Student: The target is a response regulator from Spirosoma, possibly just one domain of it. The binder is an antibody Fv, with a heavy chain (HC) and a light chain (LC).

Target sequence: MKVPAGSQTIVYIDSDHDDHFLIGTLFNEIAPERPVRYFSSAEPALAYLRQSEQQPFIILCEVMLRGMSGLELRETIQADEQLVKRCIPFIFMSNPVTQHLIEKAFGLTVQGFFEKSASRQQQKQELELIFKYWQTSYHPNRT
Starting binder: VH: QVQLVQSGAEVKKPGSSVKVSCKASGGNFRKYAISWVRQAPGQGLEWMGSIALRWDYINYAQKFQGRVTITADESTSTAYMELSSLRSEDTAVYYCARIRGIGFDHWGQGTLVTVSS VL: DIQMTQSPSSVSASVGDRVTITCRASQGIYYQLNWYQQKPGKAPKLLIYAADELQSGVPSRFSGSGSGTDFTLTISSLQPEDFATYYCQQMRSLITFGQGTKVEIK

Computed backbone of the complex, before any changes:
């Protein structure tokens, strides 16, 4: 039996540092109990995922990153036997969104693809939906 | 190169208001989050509030709620902080700073506001 | 509000000394702690973000450590330009600064 709560950390990957602050205000409203790890590129995020003893709750990732893209990061995770076993939900949050990017992302079996909203309230509602789903749903990362 | 240039020093009487400006250059102002921080003579740093044009985000420190108004004008790339009902304790240097990631990476030069009778 | 308590309030040190400054949060802030340096008459300058990440252009003699509620800034070998006041800052919930630590020449 898992006595402490399961995976708690939100991993947020986005090269736009201005987005880190604003999205952080929403994380504090929606899930104040969850630690957040912010990464501005894929490589440090990947290193964190490989070394972390605690399993993250969720990965929220921008598609367009400086250096390794979010799609390349997802490919790398899927090809890494140790990382893929952790079954961490991987969701893209991106702007702009194209049909081509959506198709490629789901070809890599991501757990969602959302457009970053210009409306704070709409963005909050999307995050609430995502978090409620993964907190409620039975999956290896939760239980 | 990001720069934040503030308006000049002001001398004010108790009970009046002051409005300090902070003009940003060298980036996309629409994406900036700007904080206002003050420092009384010989004292530490005190956060007053923050604004970002994205999401119409504004938040204030509880101590200043009701006295401080923070606004921004995208067309001039300028943030403003207005403090009302001034008292002698409000004598301080007022800084604007850009929030980037989870830190304040660029600061204005500071604006001295002196409140005296 | 999350209270940030720094210690010591001042430290007197010589060039070459190792200086350690601590900062304690009233509740957990995970890694969302920053350190700033301020010299007289100047605006603060970001040194460390996310508890232990060095800002670009900051000398490697500065380091940060800690997580949760207890954090440390270390200057491994004090230089003449390091005499200043140092502030910690949390950004987990709103924004608060510590009271500051003045590092003075002995």

How does this design sit on the target?

Tutor: One caution first: every structure and binding effect we discuss is computed, not measured. Residues are numbered straight along each chain as shown.

In the model, the heavy chain covers the target's first helix and the acidic stretch leading into it. HC K31 forms a salt bridge with target D16, and HC R54 forms one with target D19. HC W55 lies over target L22, I23 and L26 and reaches the S117–Q123 region. HC A33, Y57 and I99 all meet target F21, HC R100 rests on target H17, HC G101 bonds to H17 backbone to backbone, and HC I102 touches target Y38. The light chain takes the loop and strand from P32 to R37, mostly through Y30, Y31 and R92, while its M91 also reaches F21.

Student: The first step is HC Y57L + HC I99V. Y57 lies against target F21, L22 and T25, and I99 against F21. Would this pair leave the binder binding the target any differently from the starting design?

Tutor: Yes, far more weakly, by prediction. The model no longer settles on a reliable way of docking, so there are no new contacts to read. A likely reason is that both replacements are smaller and cover less of the greasy surface around F21. The starting design remains the current lead.

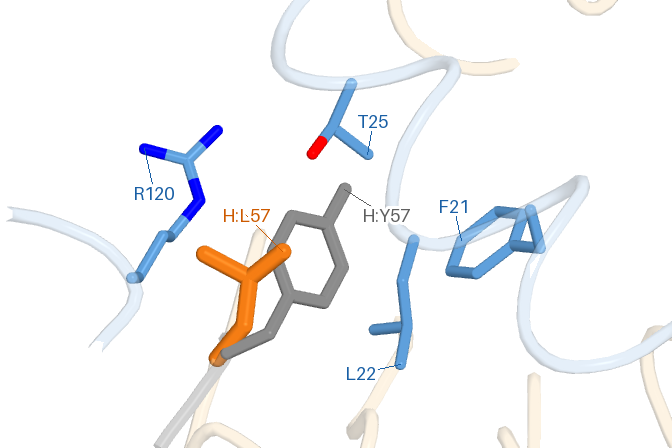
HC Y57L, with the old side chain in gray, the new one in orange and target residues F21, L22, T25 and R120 in blue. The close-ups each come from a single predicted structure, whose polar contacts are dashed; only those that persist from model to model count as bonds in the text.

Student: Next is HC R100Q, alone. R100 rests on target H17. Is this version a better binder than the current lead?

Tutor: No, it's predicted to be a poorer one. Yet Q100 stays against H17 and even gains a hydrogen bond to it, and LC Y30 picks up contact with target E33. The contacts don't explain the drop. The lead stays as it was.

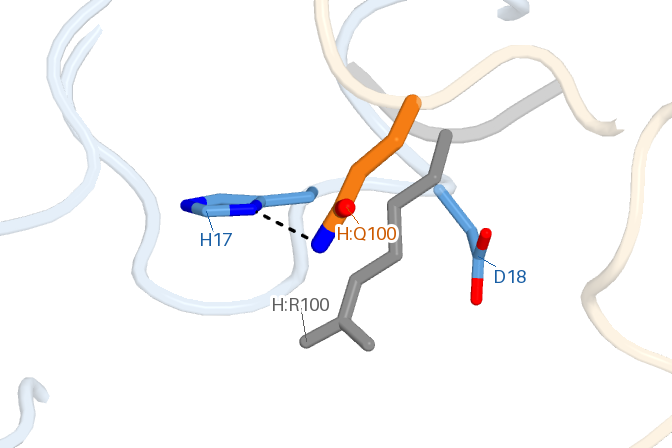
HC R100Q beside target residues H17 and D18.

Student: Then HC A33R + HC Y57R. A33 touches target F21, and Y57 covers F21, L22 and T25. Compare this variant with the current lead: which is predicted to bind more tightly?

Tutor: The current lead, by a wide margin. The variant has no dependable predicted pose. The swaps put two positive charges where the target mainly offers the greasy side chains of F21 and L22, which probably hurts, though the step can't separate one arginine from the other. Neither is kept.

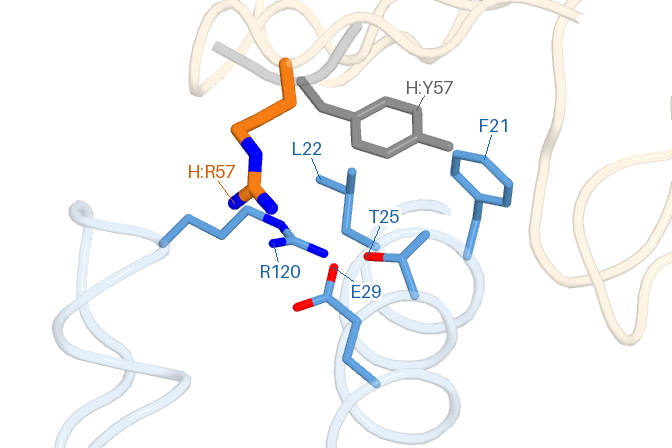
HC Y57R, laid onto the earlier design's pose, near target residues F21, L22, T25, E29 and R120.

Student: Now HC R100N + LC S93K. R100 rests on target H17, while S93 only grazes target N28. Would the pair change binding relative to the current lead?

Tutor: Essentially not, according to the prediction. N100 touches H17 and D18, and K93 still only grazes N28. Around them, HC I102 moves from Y38 to H17, HC K31 loses its packing on D18, and LC M91 leaves F21, while the backbone of LC R92 gains a hydrogen bond to N28. Gains and losses may roughly cancel. The lead is unchanged.

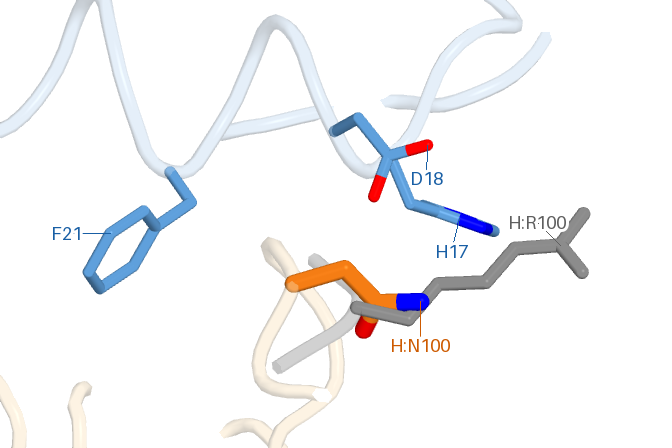
HC R100N near target residues H17, D18 and F21.

Student: The next step is HC Y57R + LC R92T. Y57 has its place on F21, L22 and T25, and the R92 side chain hydrogen-bonds to the target backbone at P32 and R34. I need to check this one: is it a better binder than the current lead?

Tutor: No, it's predicted to be much poorer, again without a trustworthy pose. Charge at position 57, facing greasy F21 and L22, is a plausible culprit, as before. But threonine is also shorter than arginine and uncharged, so the blame can't be assigned. The lead holds.

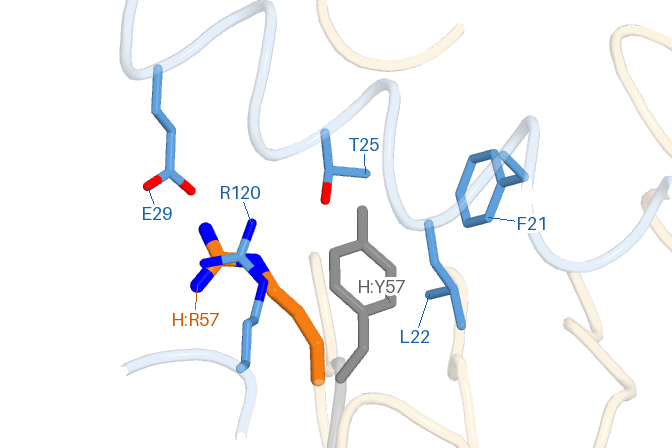
HC Y57R, laid onto the earlier design's pose, with target residues F21, L22, T25, E29 and R120.

Student: What about HC R100K + LC M91F? R100 sits on target H17 and M91 on target F21. Which is predicted to bind more tightly, this variant or the current lead?

Tutor: The current lead, by far. The model loses confidence in how the variant docks. Lysine keeps the positive charge and phenylalanine stays greasy, so simple chemistry doesn't account for so large a loss, and the step doesn't show which swap matters. Neither goes forward.

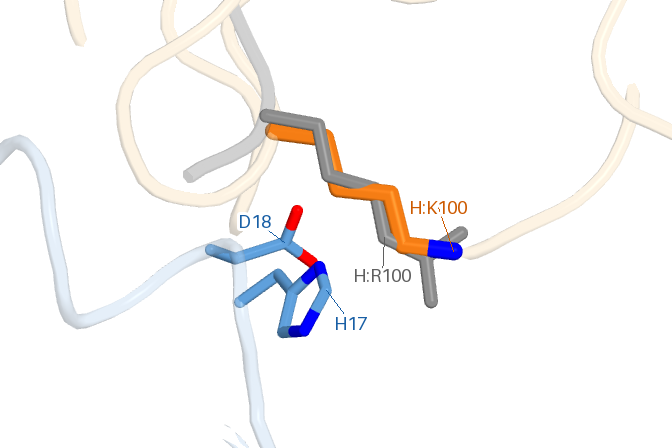
HC R100K beside target residues H17 and D18.

Student: LC Q55E comes next, by itself. Q55 has no lasting contact with the target. Would this swap make the binder bind any differently from the current lead?

Tutor: No, essentially no differently, as predicted. E55 makes no lasting contact either. The likely reason is simply distance: a new charge out here has no close partner. The lead stays the same.

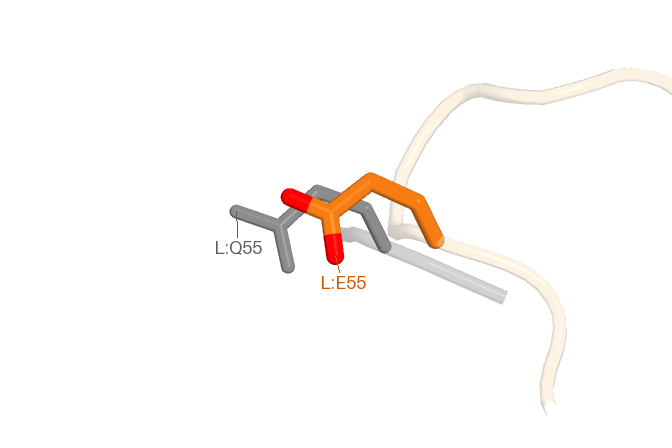
LC Q55E, with no target residue close enough to be drawn.

Student: Now HC G103Y + LC Y30W. G103 makes no lasting contact. Y30 hydrogen-bonds to the backbone of target E33 and lies on R34 and P35. Is this pair a better binder than the current lead?

Tutor: Yes, it's predicted to be the better binder, and both swaps carry forward. W30 gives up the hydrogen bond but now covers P32, E33, R34 and P35, while Y103 only brushes H17. The wider aromatic surface of tryptophan may help, but the two swaps came together, so Y103 could contribute too.

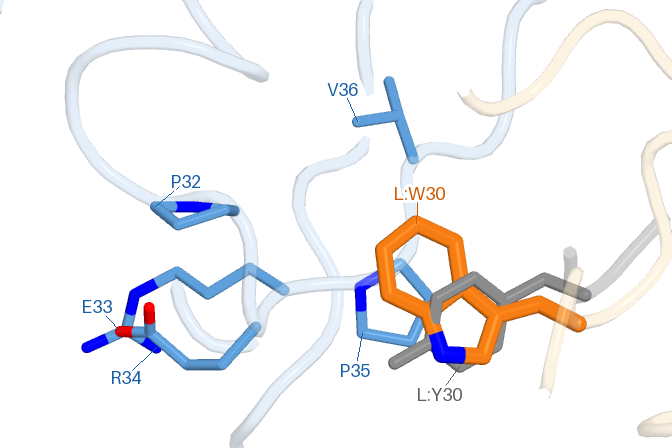
LC Y30W against target residues P32, E33, R34, P35 and V36.

Student: With those two in place, the step is HC R54Y + HC G101I. R54 holds the salt bridge with target D19 and touches L22, and G101 makes the backbone-to-backbone bond with H17. Compare it with the current lead: which should bind more tightly?

Tutor: The current lead, and the predicted gap is large. No reliable pose survives. Tyrosine can't replace arginine's salt bridge with D19, which is a likely part of the loss, though isoleucine at 101 may share in it. Both are dropped.

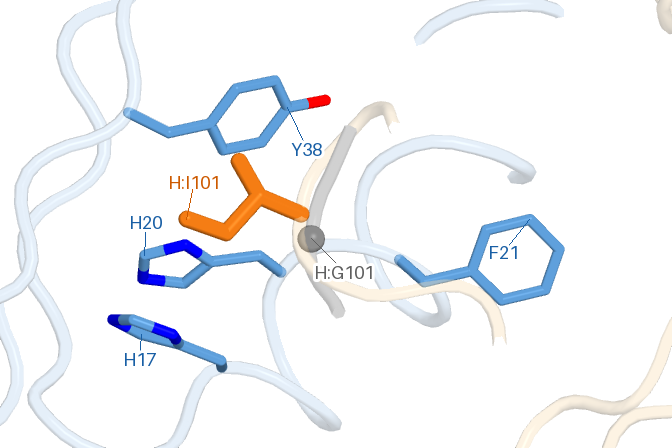
HC G101I near target residues H17, H20, F21 and Y38.

Student: Next, HC G101H + LC W30L. G101 bonds to H17 through its backbone, and W30 covers P32 to P35. Would that alter binding relative to the current lead?

Tutor: Not noticeably, by prediction. H101 keeps the backbone bond, spreads over H17, H20 and Y38, and hydrogen-bonds to H20. L30, however, only grazes P32, R34 and P35. HC Y57 trades L22 for R120, and the LC R92 side chain reaches the backbone of N28. Perhaps what histidine adds offsets what the smaller, non-aromatic leucine gives up. The lead keeps G101 and W30.

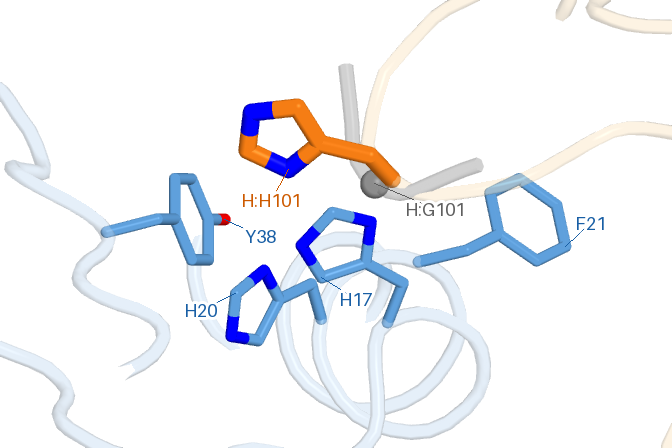
HC G101H near target residues H17, H20, F21 and Y38.

Student: Then LC Y31F + LC Q32H. In the current lead, the Y31 side chain hydrogen-bonds to the backbone of V36 and Y38 and lies on V36 and R37, while Q32 grazes V36 and Y38. Is this version the better binder?

Tutor: Neither better nor worse; the two are predicted to be on par. F31 lacks tyrosine's hydroxyl and loses those hydrogen bonds, but still lies on P35, V36 and R37. H32 gains a hydrogen bond to the backbone of V36, and R92 gains one to that of A31. These may compensate. The lead doesn't change.

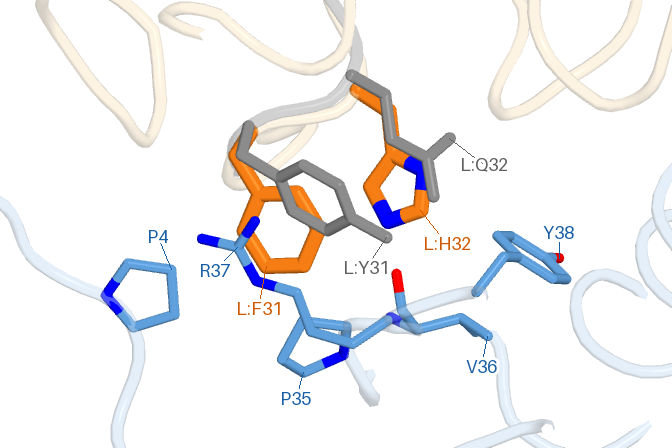
LC Y31F + LC Q32H near target residues P4, P35, V36, R37 and Y38.

Student: Now HC A52V + LC S93T. A52 grazes target L22, and S93 grazes target N28. Which is predicted to bind more tightly, this or the current lead?

Tutor: The current lead, by a wide margin. V52 does gain contact with F21 and L22, but HC Y57 loses both and turns to E29 and R120. T93 still only grazes N28. The bulkier valine may be crowding Y57 out of its place, although the threonine can't be ruled out as a cause. Neither is kept.

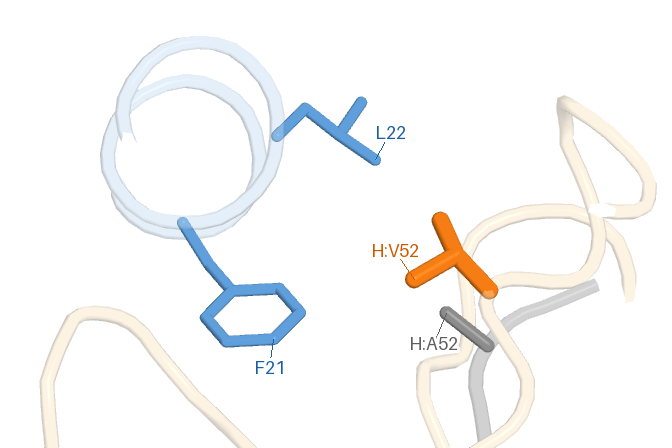
HC A52V near target residues F21 and L22.

Student: LC W30H is next, on its own. W30 covers P32, E33, R34 and P35. Would this swap leave the binder binding any differently from the current lead?

Tutor: Yes, more strongly, by prediction, so H30 replaces W30 in the lead. H30 keeps only R34 and P35, but nearby the R92 side chain gains a hydrogen bond to the backbone of A31, and S93 gains one to N28. A smaller, polar ring may suit this loop by leaving room for those bonds. Sheer coverage, then, isn't everything here.

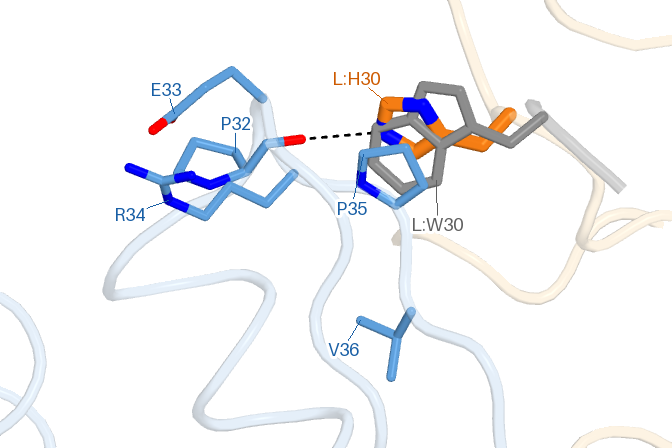
LC W30H against target residues P32, E33, R34, P35 and V36.

Student: And HC Y32F + LC R92K? Y32 grazes target D18, and the R92 side chain hydrogen-bonds to the backbone of A31, P32 and R34. Is this a better binder than the current lead?

Tutor: Yes, it's predicted to be better, and both swaps are kept. F32 still only grazes D18. K92 hydrogen-bonds to N28 and to the backbone of P32, and H30 gains a bond to the backbone of E33. Lysine keeps the charge while trading some bonds for others, which may suit this polar edge, but the pair doesn't reveal which swap helps.

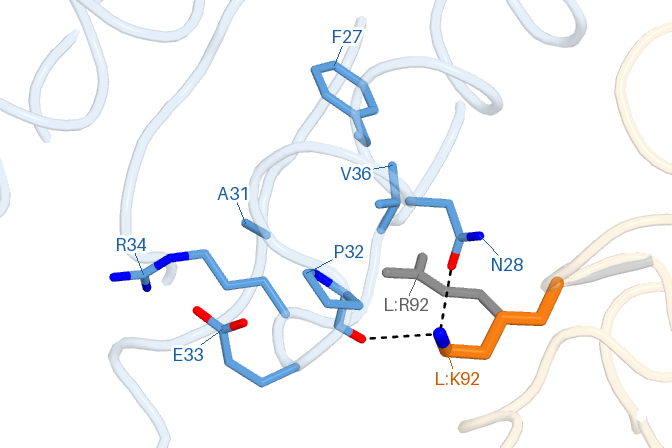
LC R92K near target residues F27, N28, A31, P32, E33, R34 and V36.

Student: So where does the design end up?

Tutor: This lead is the best of the whole series, predicted to bind far better than the start, with a confidently modelled interface. It differs by HC Y32F, HC G103Y, LC Y30H and LC R92K.

Final binder: VH: QVQLVQSGAEVKKPGSSVKVSCKASGGNFRKFAISWVRQAPGQGLEWMGSIALRWDYINYAQKFQGRVTITADESTSTAYMELSSLRSEDTAVYYCARIRGIYFDHWGQGTLVTVSS VL: DIQMTQSPSSVSASVGDRVTITCRASQGIHYQLNWYQQKPGKAPKLLIYAADELQSGVPSRFSGSGSGTDFTLTISSLQPEDFATYYCQQMKSLITFGQGTKVEIK

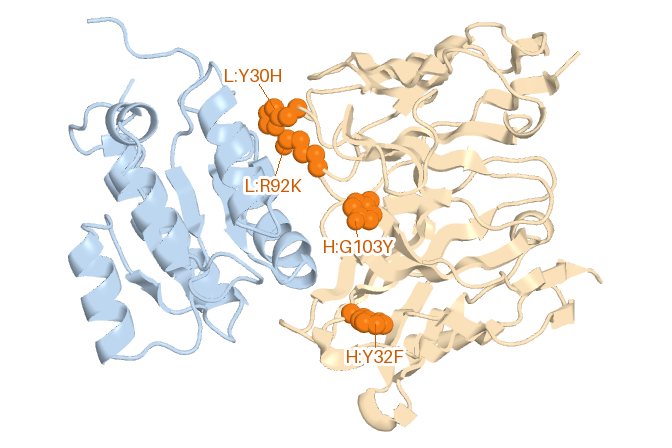
The whole final complex, with the target in pale blue, the binder in pale orange and the side chains that differ from the start as orange spheres.

Student: What does this target want from a binder, then?

Tutor: The predictions favor a heavy chain that pairs positive charge with the acidic stretch and greasy or aromatic groups with the helix. Keep K31 for D16 and R54 for D19; the one step that removes R54 fares badly, though G101I comes with it. Keep W55 over L22, I23 and L26, a contact no step tests. At 57, keep the tyrosine on F21, L22 and T25: leucine and arginine appear only in steps that fall far behind, always with a partner swap. Keep 52 small, since valine coincides with Y57 losing its place.

At HC 100, arginine is the safest choice. Glutamine alone is worse, asparagine is on par beside LC S93K, and lysine falls far behind beside LC M91F. At 101, protect the backbone bond to H17; histidine retains it, while isoleucine appears only in a failing pair.

On the light chain, the P32–P35 loop favors a polar aromatic at 30, where histidine alone improves on tryptophan. Position 31 should lie along V36 and R37, and phenylalanine there is tolerated alongside Q32H. At 92, favor a long, positively charged side chain that can hydrogen-bond; threonine appears only in a failing pair. Keep M91 on F21 and the small, polar S93 near N28, with less certainty. Avoid charge against F21 and L22, avoid bulk that displaces Y57, and expect little from positions as remote as LC 55.